# Tuning a nanobody against a cyanobacterial helix-turn-helix protein

The surface this nanobody covers is made of short helices and neighbouring loops, with hydrophobic side chains lying among charged ones. It belongs to a helix-turn-helix protein from Cyanobacteriota. All structures and binding effects described here come from computation, not experiment.

Target sequence: MSRKDRRQEGDSPLEDLRLARTELTQDEFCVMIGIPRATYQRWIKGQTDAKPTIKQLKALARLLKIERIDDLPDDFGPRDRSHSQEEVE

Starting nanobody: QVQLQESGGGLVQPGGSLRLSCAASGFTISDYGMGWFRQAPGKEREFVAASLGFPDMTNYADSVKGRFTISTDNAKNTVYLQMNSLNSGDTAVYYCAALPVSPGYSSSDPLRFYWGQGTQVTVSS

Backbone model:
């Protein structure tokens, strides 16, 4: 029942987009883009830097309905990294 | 309206092969993400195979890699799952799933999987 709506720990712009623009669970989202779920979780928690392949970026953009590469988050990890706060202003 | 009808399930001996079919209507499969999932009695539905189409990306559960192949026939608007070297762990109801991401997808509709009714695959021991 709640496969889509659970927010994971952290404040990740990638996770926000999944929740705002899809009703896919993390498992479903990850299988469609070809990223292991554990890798996705490390990215959104900021435990490792996201390093998607070009094909994975294209899949992300299609699933999230992102038409321009400049509309992708620069960082998939939590927003409390200093650079993410500066960009909001 | 997205409609999916699976077929091709049945009883098969260990080591055997089956090809599942999923006929789609109400959308064009070449523009959509397509997948196969399965559910054994008393277990949660689990991922088997998926294709996003664009980008051309296919993914498989580790338990089926090298044995199962997802493919499409755009002229028949049909997606297939070729299953080889079947074993008892493959016994389940298999579901076709569609993710409507094409330009014709309404922005007011939720982006989620739409499911077929399922087809039973039984691998006898």
């Amino acid at each position: 029942m709640s496969r889509k709506d659970r927010r994971q720990e952290g404040d990740s712009p990638l996770e926000d987009l999944r929740l705002a623009r899809t009703e896919l669970t993390q498992d479903e989202f990850c299988v469609m883009i070809g990223i292991p779920r554990a890798t996705y979780q490390r990215w959104i928690k900021g435990q490792t830097d996201a390093k998607p392949t070009i094909k994975q970026l294209k899949a992300l953009a299609r699933l999230l309905k992102i038409e321009r590469i400049d509309d992708l988050p620069d960082d998939f990890g939590p927003r409390d990294r200093s650079h993410s706060q500066e960009e909001v202003e | 309206q997205v409609q999916l009808q699976e077929s091709g399930g049945g009883l098969v001996q260990p080591g055997g092969s089956l090809r599942l079919s999923c006929a789609a209507s109400g959308f064009t499969i070449s523009d959509y993400g397509m997948g196969w999932f399965r559910q054994a009695p008393g277990k949660e539905r689990e991922f088997v195979a998926a294709s996003l189409g664009f980008p051309d990306m296919t993914n498989y559960a580790d338990s089926v890699k090298g044995r199962f192949t997802i493919s499409t026939d755009n002229a028949k608007n049909t997606v297939y799952l070729q299953m080889n070297s079947l074993n008892s762990g493959d016994t389940a109801v298999y579901y076709c799933a569609a993710l409507p991401v094409s330009p014709g997808y309404s922005s007011s509709d939720p982006l989620r999987f739409y499911w077929g009714q399922g087809t039973q695959v039984t691998v006898s021991s």

Numbering is sequential along each chain, not by an antibody scheme. The nanobody starts out touching the target through its CDR2 and CDR3 loops and framework residue Phe47. Every mutation is in the nanobody, and each mutant is built on and compared with the template, the best design so far.

1. Changing tyrosine 32 to aspartate in CDR1 improves the modelled interface. Neither residue holds a steady contact with the target, so the effect is probably indirect. In CDR2, Leu52 gains packing against target Leu63, and Asp56 a backbone hydrogen bond to target Lys55. This mutant becomes the template.

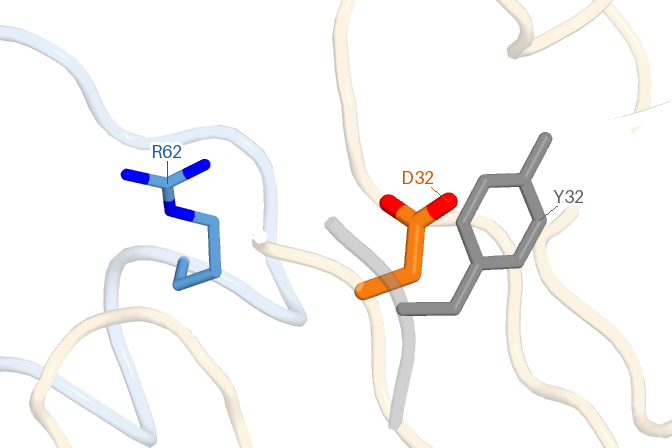
Tyrosine 32 to aspartate, with the old side chain in gray, the new one in orange and target Arg62 in blue. These views use one predicted model apiece and draw its polar contacts as dashes; a bond that most other predictions lack is treated as absent in the text.

2. With serine 51 to isoleucine and leucine 52 to phenylalanine in CDR2, predicted binding is reduced. Position 51 loses a faint touch on target Met32, while Phe52 keeps leucine's contacts with target Ala59 and Leu63 and adds Met32. The ring may fit less comfortably, but the contacts offer no clear explanation, and either mutation could be responsible.

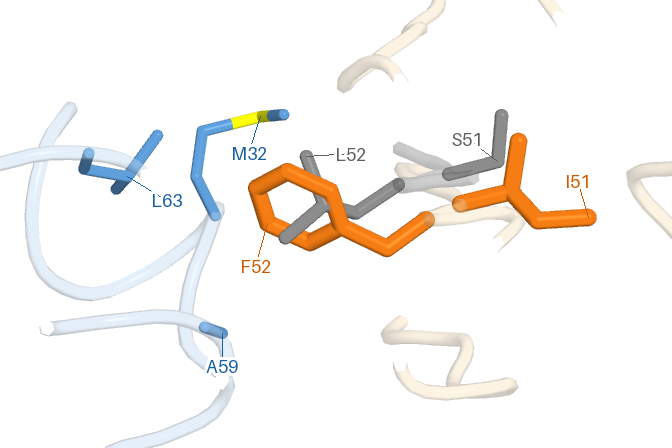
Serine 51 to isoleucine and leucine 52 to phenylalanine, beside target Met32, Ala59 and Leu63.

3. Tyrosine 105 to arginine in CDR3 leaves predicted binding essentially unchanged. Neither side chain engages the target steadily, which may explain the tolerance. Nearby, Leu111 loses a backbone hydrogen bond to target Arg21 and Arg112 leaves target Glu23, at no evident cost. The template stays.

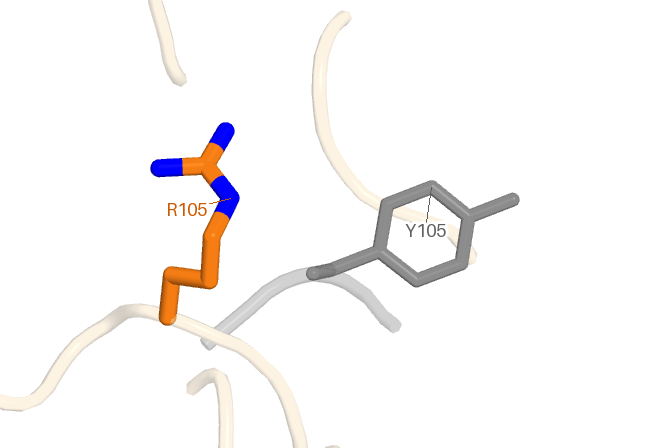
Tyrosine 105 to arginine, with the old binder laid onto the new pose and no target residue close enough to draw.

4. Mutating leucine 111 to lysine in CDR3 makes the modelled interface deteriorate sharply. Leucine packs against target Thr22 and Leu63 while its backbone hydrogen-bonds to those of target Arg21 and Glu23. Lysine lies against target Ala20, Arg21 and Thr22, losing both bonds and the Leu63 contact. A charged tip probably suits this hydrophobic spot poorly.

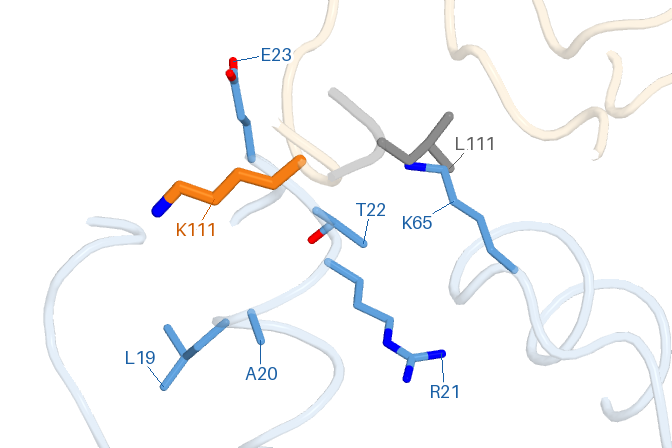
Leucine 111 to lysine near target Leu19 through Glu23 and Lys65, with the old binder laid onto the new pose.

5. Asparagine 59 to arginine in CDR2 reduces predicted binding. The short amide hydrogen-bonds to the backbone of target Val31 and Met32, whereas arginine bonds to the backbone of target Ile33 and rests on Gly34. Leu52 and Pro55 also lose packing, suggesting that the longer side chain unsettles the loop.

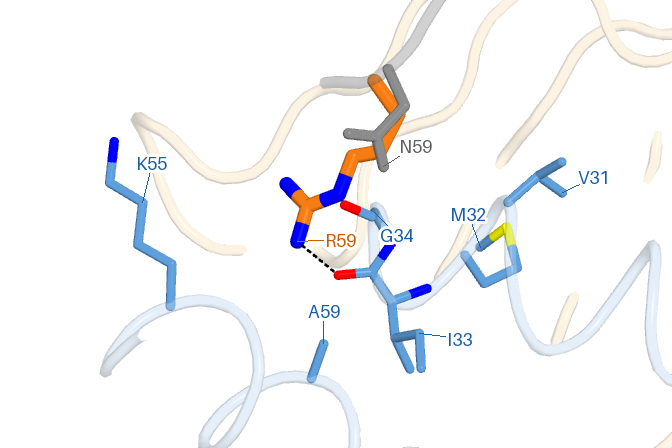
Asparagine 59 to arginine, with target Val31 through Gly34, Lys55 and Ala59.

6. Combining aspartate 109 to alanine with leucine 111 to lysine in CDR3 greatly reduces predicted binding. Position 109 gives up only a marginal contact with target Lys65, but Lys111 loses leucine's packing and backbone bonds and merely grazes target Glu23. The whole nanobody shifts. Lysine is the likely cause, since it is costly alone.

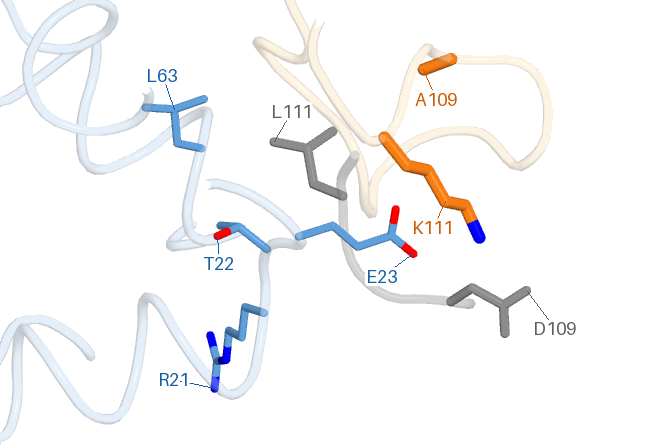
Aspartate 109 to alanine and leucine 111 to lysine, near target Arg21, Thr22, Glu23 and Leu63.

7. When asparagine 59 to aspartate in CDR2 accompanies valine 101 to glutamine in CDR3, the modelled interface deteriorates badly. Aspartate cannot donate asparagine's hydrogen bonds, and in a shifted pose it meets target Pro36 and Arg37, forming a salt bridge and a backbone hydrogen bond with the arginine. Gln101 trades valine's packing on target Arg62 and Leu63 for a hydrogen bond to Arg62. Ala50 and Leu52 lose hydrophobic contacts too, which the new polar links apparently cannot replace.

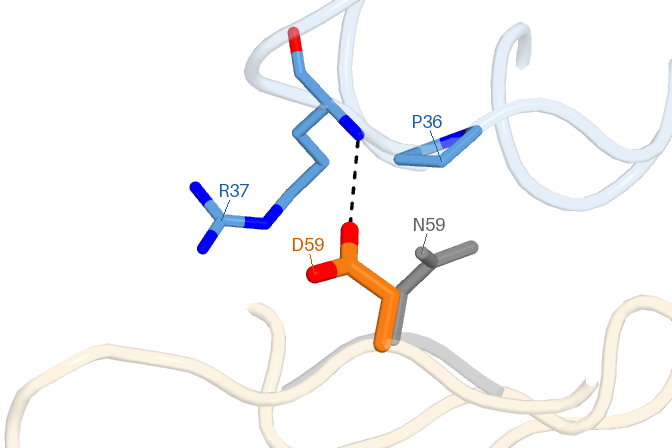
Asparagine 59 to aspartate beside target Pro36 and Arg37, with the old binder laid onto the new pose.

8. Phenylalanine 54 to leucine in CDR2, together with leucine 111 to isoleucine in CDR3, reduces predicted binding. Position 54 still rests on target Arg62. Ile111 keeps the backbone bonds and the target Thr22 contact, but touches target Lys65 in place of Leu63. Arg112 gains a salt bridge to target Glu23, while Pro55 and Asp56 lose contacts. Side-chain shape may matter at 111, though this pair cannot establish that.

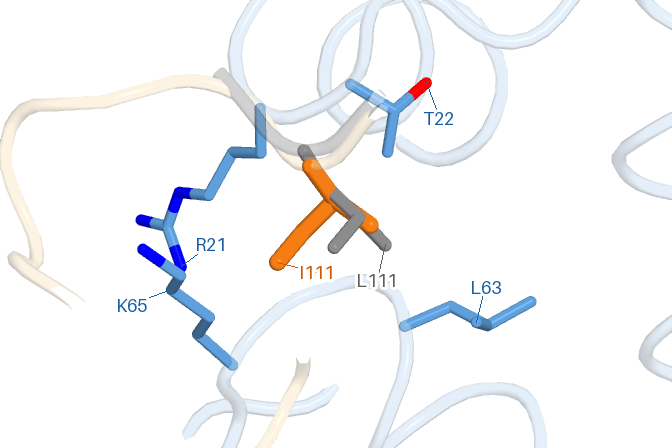
Leucine 111 to isoleucine, with target Arg21, Thr22, Leu63 and Lys65.

9. Predicted binding is severely reduced by alanine 50 to methionine in CDR2 plus phenylalanine 113 to asparagine in CDR3. In the template both positions press on target Met32, and the ring also covers target Leu24 and Glu28. The mutant cannot be placed reliably, so its contacts are unknown. Crowding at 50, lost hydrophobic cover at 113, or both could be responsible.

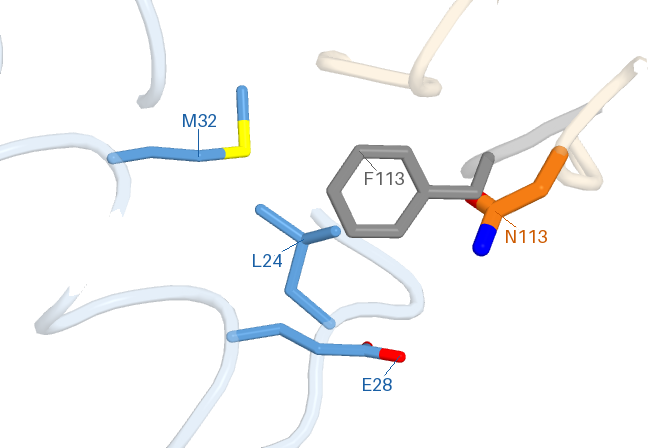
Phenylalanine 113 to asparagine, with target Leu24, Glu28 and Met32.

10. Valine 101 to glycine and serine 107 to glycine, both in CDR3, cause a large deterioration of the modelled interface. Valine's packing on target Arg62 and Leu63 disappears, as does serine's backbone hydrogen bond to target Lys65. A new salt bridge from Asp31 to target Arg62 does not compensate. Two glycines may also make the loop too flexible.

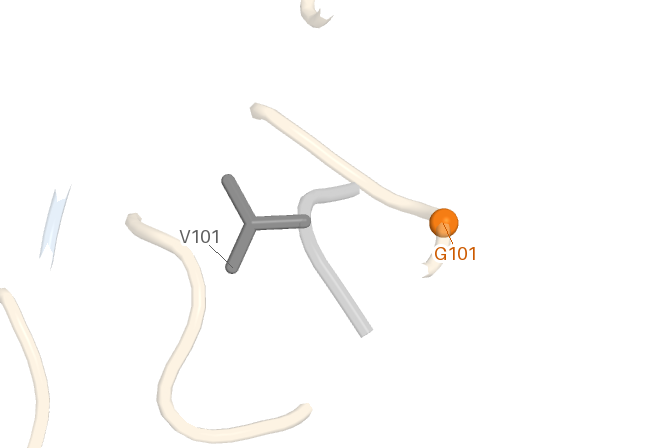
Valine 101 to glycine, with the old binder laid onto the new pose and no target residue near enough to draw.

11. After phenylalanine 54 to asparagine in CDR2 and aspartate 109 to asparagine in CDR3, predicted binding is about unchanged. Position 54 swaps packing on target Arg62 for a backbone hydrogen bond to it, and 109 loses its light touch on target Lys65. The ring seems dispensable in this combination, but the template is retained.

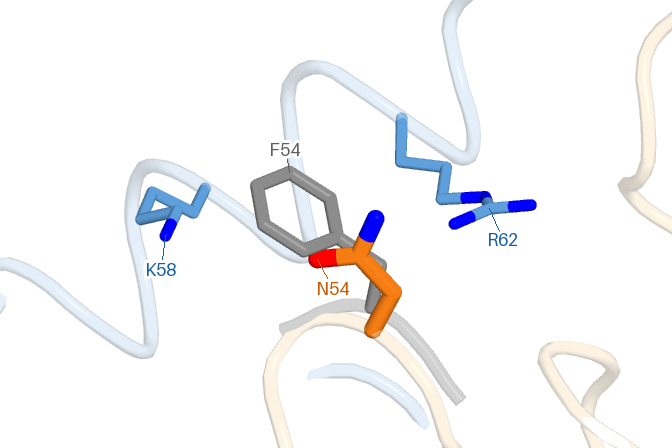
Phenylalanine 54 to asparagine, beside target Lys58 and Arg62.

12. The modelled interface deteriorates with glycine 33 to alanine in CDR1. Glycine just brushes target Met32, and alanine brushes both Met32 and Leu63. Meanwhile Leu52 leaves target Leu63, and Pro55 leaves target Lys58 and Ala59. The added methyl group may disturb how this CDR2 sits.

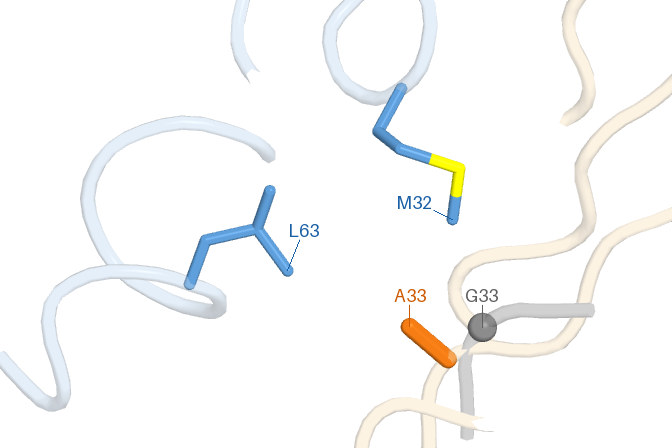
Glycine 33 to alanine, with target Met32 and Leu63.

13. Pairing aspartate 31 to tyrosine with glycine 33 to valine in CDR1 strongly reduces predicted binding. Both go from faint to firmer contact: Tyr31 makes a backbone hydrogen bond to target Arg62, and Val33 packs against target Leu63. Yet Leu52 and Pro55 lose the same packing as in the previous mutant, hinting that bulk at 33 displaces it.

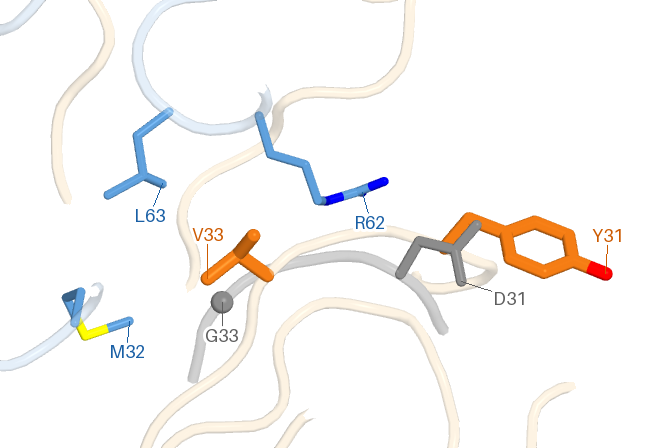
Aspartate 31 to tyrosine and glycine 33 to valine, near target Met32, Arg62 and Leu63.

14. With proline 55 to valine in CDR2 and glycine 104 to serine in CDR3, the modelled interface improves. Proline touches target Lys55, Lys58 and Ala59, but valine touches only Lys58. Phe54 now reaches target Ala59 and Met57 reaches target Gln56, while Leu52 leaves target Leu63. Removing proline's rigid ring may let CDR2 resettle, although position 104 could contribute despite having no steady contact in either form. Both mutations enter the template.

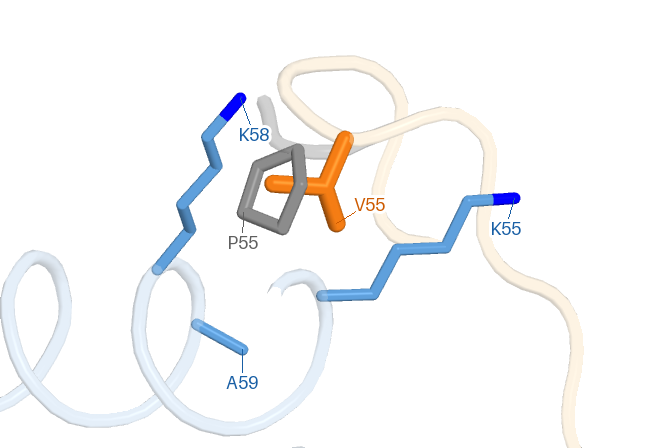
Proline 55 to valine, with target Lys55, Lys58 and Ala59.

15. Trimming valine 101 to alanine in CDR3 reduces predicted binding. Alanine still meets target Arg62 but no longer reaches Leu63. The glutamine and glycine mutants lose that contact too, suggesting that valine's branched hydrophobic side chain fills a useful space.

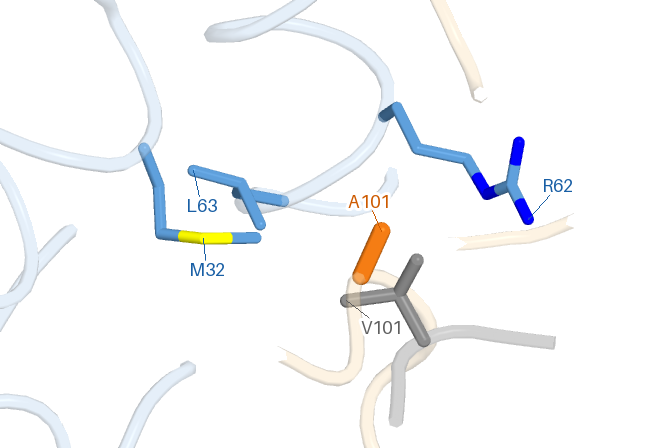
Valine 101 to alanine, near target Met32, Arg62 and Leu63.

16. Aspartate 109 to tyrosine with arginine 112 to lysine, both in CDR3, leaves predicted binding much the same. Position 109 still only skims target Lys65, and lysine keeps both arginine's positive charge and its contact with target Glu23. The template stays.

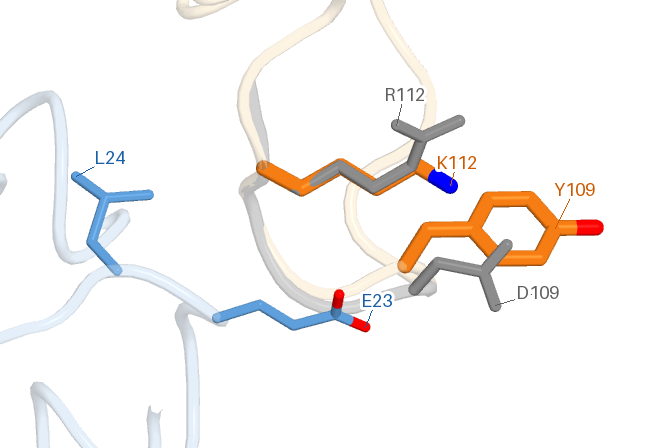
Aspartate 109 to tyrosine and arginine 112 to lysine, with target Glu23 and Leu24.

17. Glycine 33 to alanine, now on the template carrying Val55 and Ser104, improves predicted binding. Like glycine, alanine only grazes target Met32, but framework Phe37 gains packing against that methionine. The same mutation is unfavorable in mutant 12, so the resettled CDR2 may accommodate the methyl group better. Ala33 joins the template.

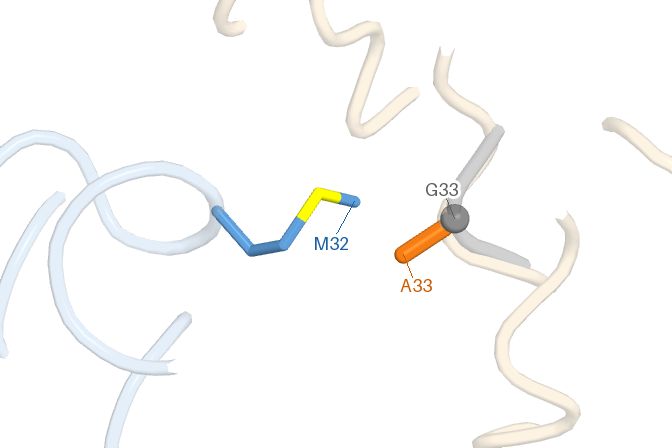
Glycine 33 to alanine, beside target Met32.

18. Under phenylalanine 54 to arginine and aspartate 56 to glycine in CDR2, the modelled interface deteriorates steeply. Arg54 loses the ring's contact with target Ala59 and brings a positive charge close to target Arg62. Gly56 keeps the backbone hydrogen bond to target Lys55, but Phe37 leaves target Met32 and Pro103 leaves Arg62. Repulsion is a plausible cause, though removing aspartate's negative charge may also matter.

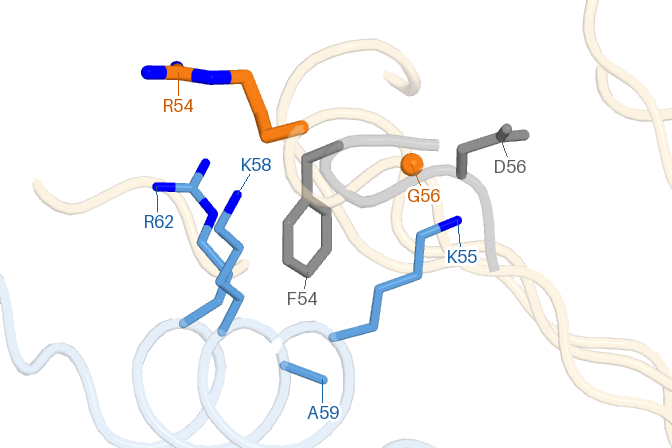
Phenylalanine 54 to arginine and aspartate 56 to glycine, near target Lys55, Lys58, Ala59 and Arg62.

The best design overall is mutant 17, which carries Asp32, Ala33, Val55 and Ser104. Its interface is modelled with confidence, and its predicted binding is greatly improved over the start.

Final nanobody: QVQLQESGGGLVQPGGSLRLSCAASGFTISDDAMGWFRQAPGKEREFVAASLGFVDMTNYADSVKGRFTISTDNAKNTVYLQMNSLNSGDTAVYYCAALPVSPSYSSSDPLRFYWGQGTQVTVSS

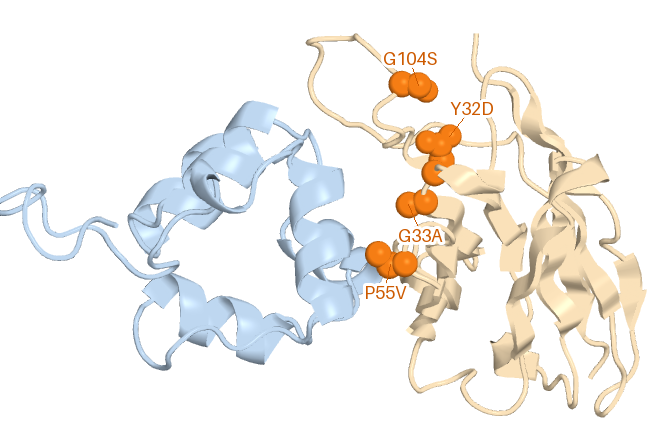
The final complex, with the target in pale blue, the nanobody in pale orange and side chains that differ from the start as orange spheres.

The predictions favor a binder that covers the target's hydrophobic patch of Leu24, Val31, Met32, Ala59 and Leu63. The nanobody does this with aromatic Phe37, Phe47 and Phe113, small Ala50, and aliphatic Leu52, Leu99, Val101 and Leu111. Single mutations give the clearest support for Val101 and Leu111, both against target Leu63, and for Asn59. Leu111 also pairs with the target's backbone at Arg21 and Glu23, while the short amide of Asn59 bonds to it at Val31 and Met32.

Nanobody positions 105, 109 and 112 appear more tolerant, and Ala33 is favored only alongside Val55 and Ser104. The models argue against charged residues at 59 or 111, shrinking Val101 and, less certainly, bulk at 33 or a positive charge facing target Arg62. A new salt bridge does not rescue any mutant here that gives up hydrophobic packing.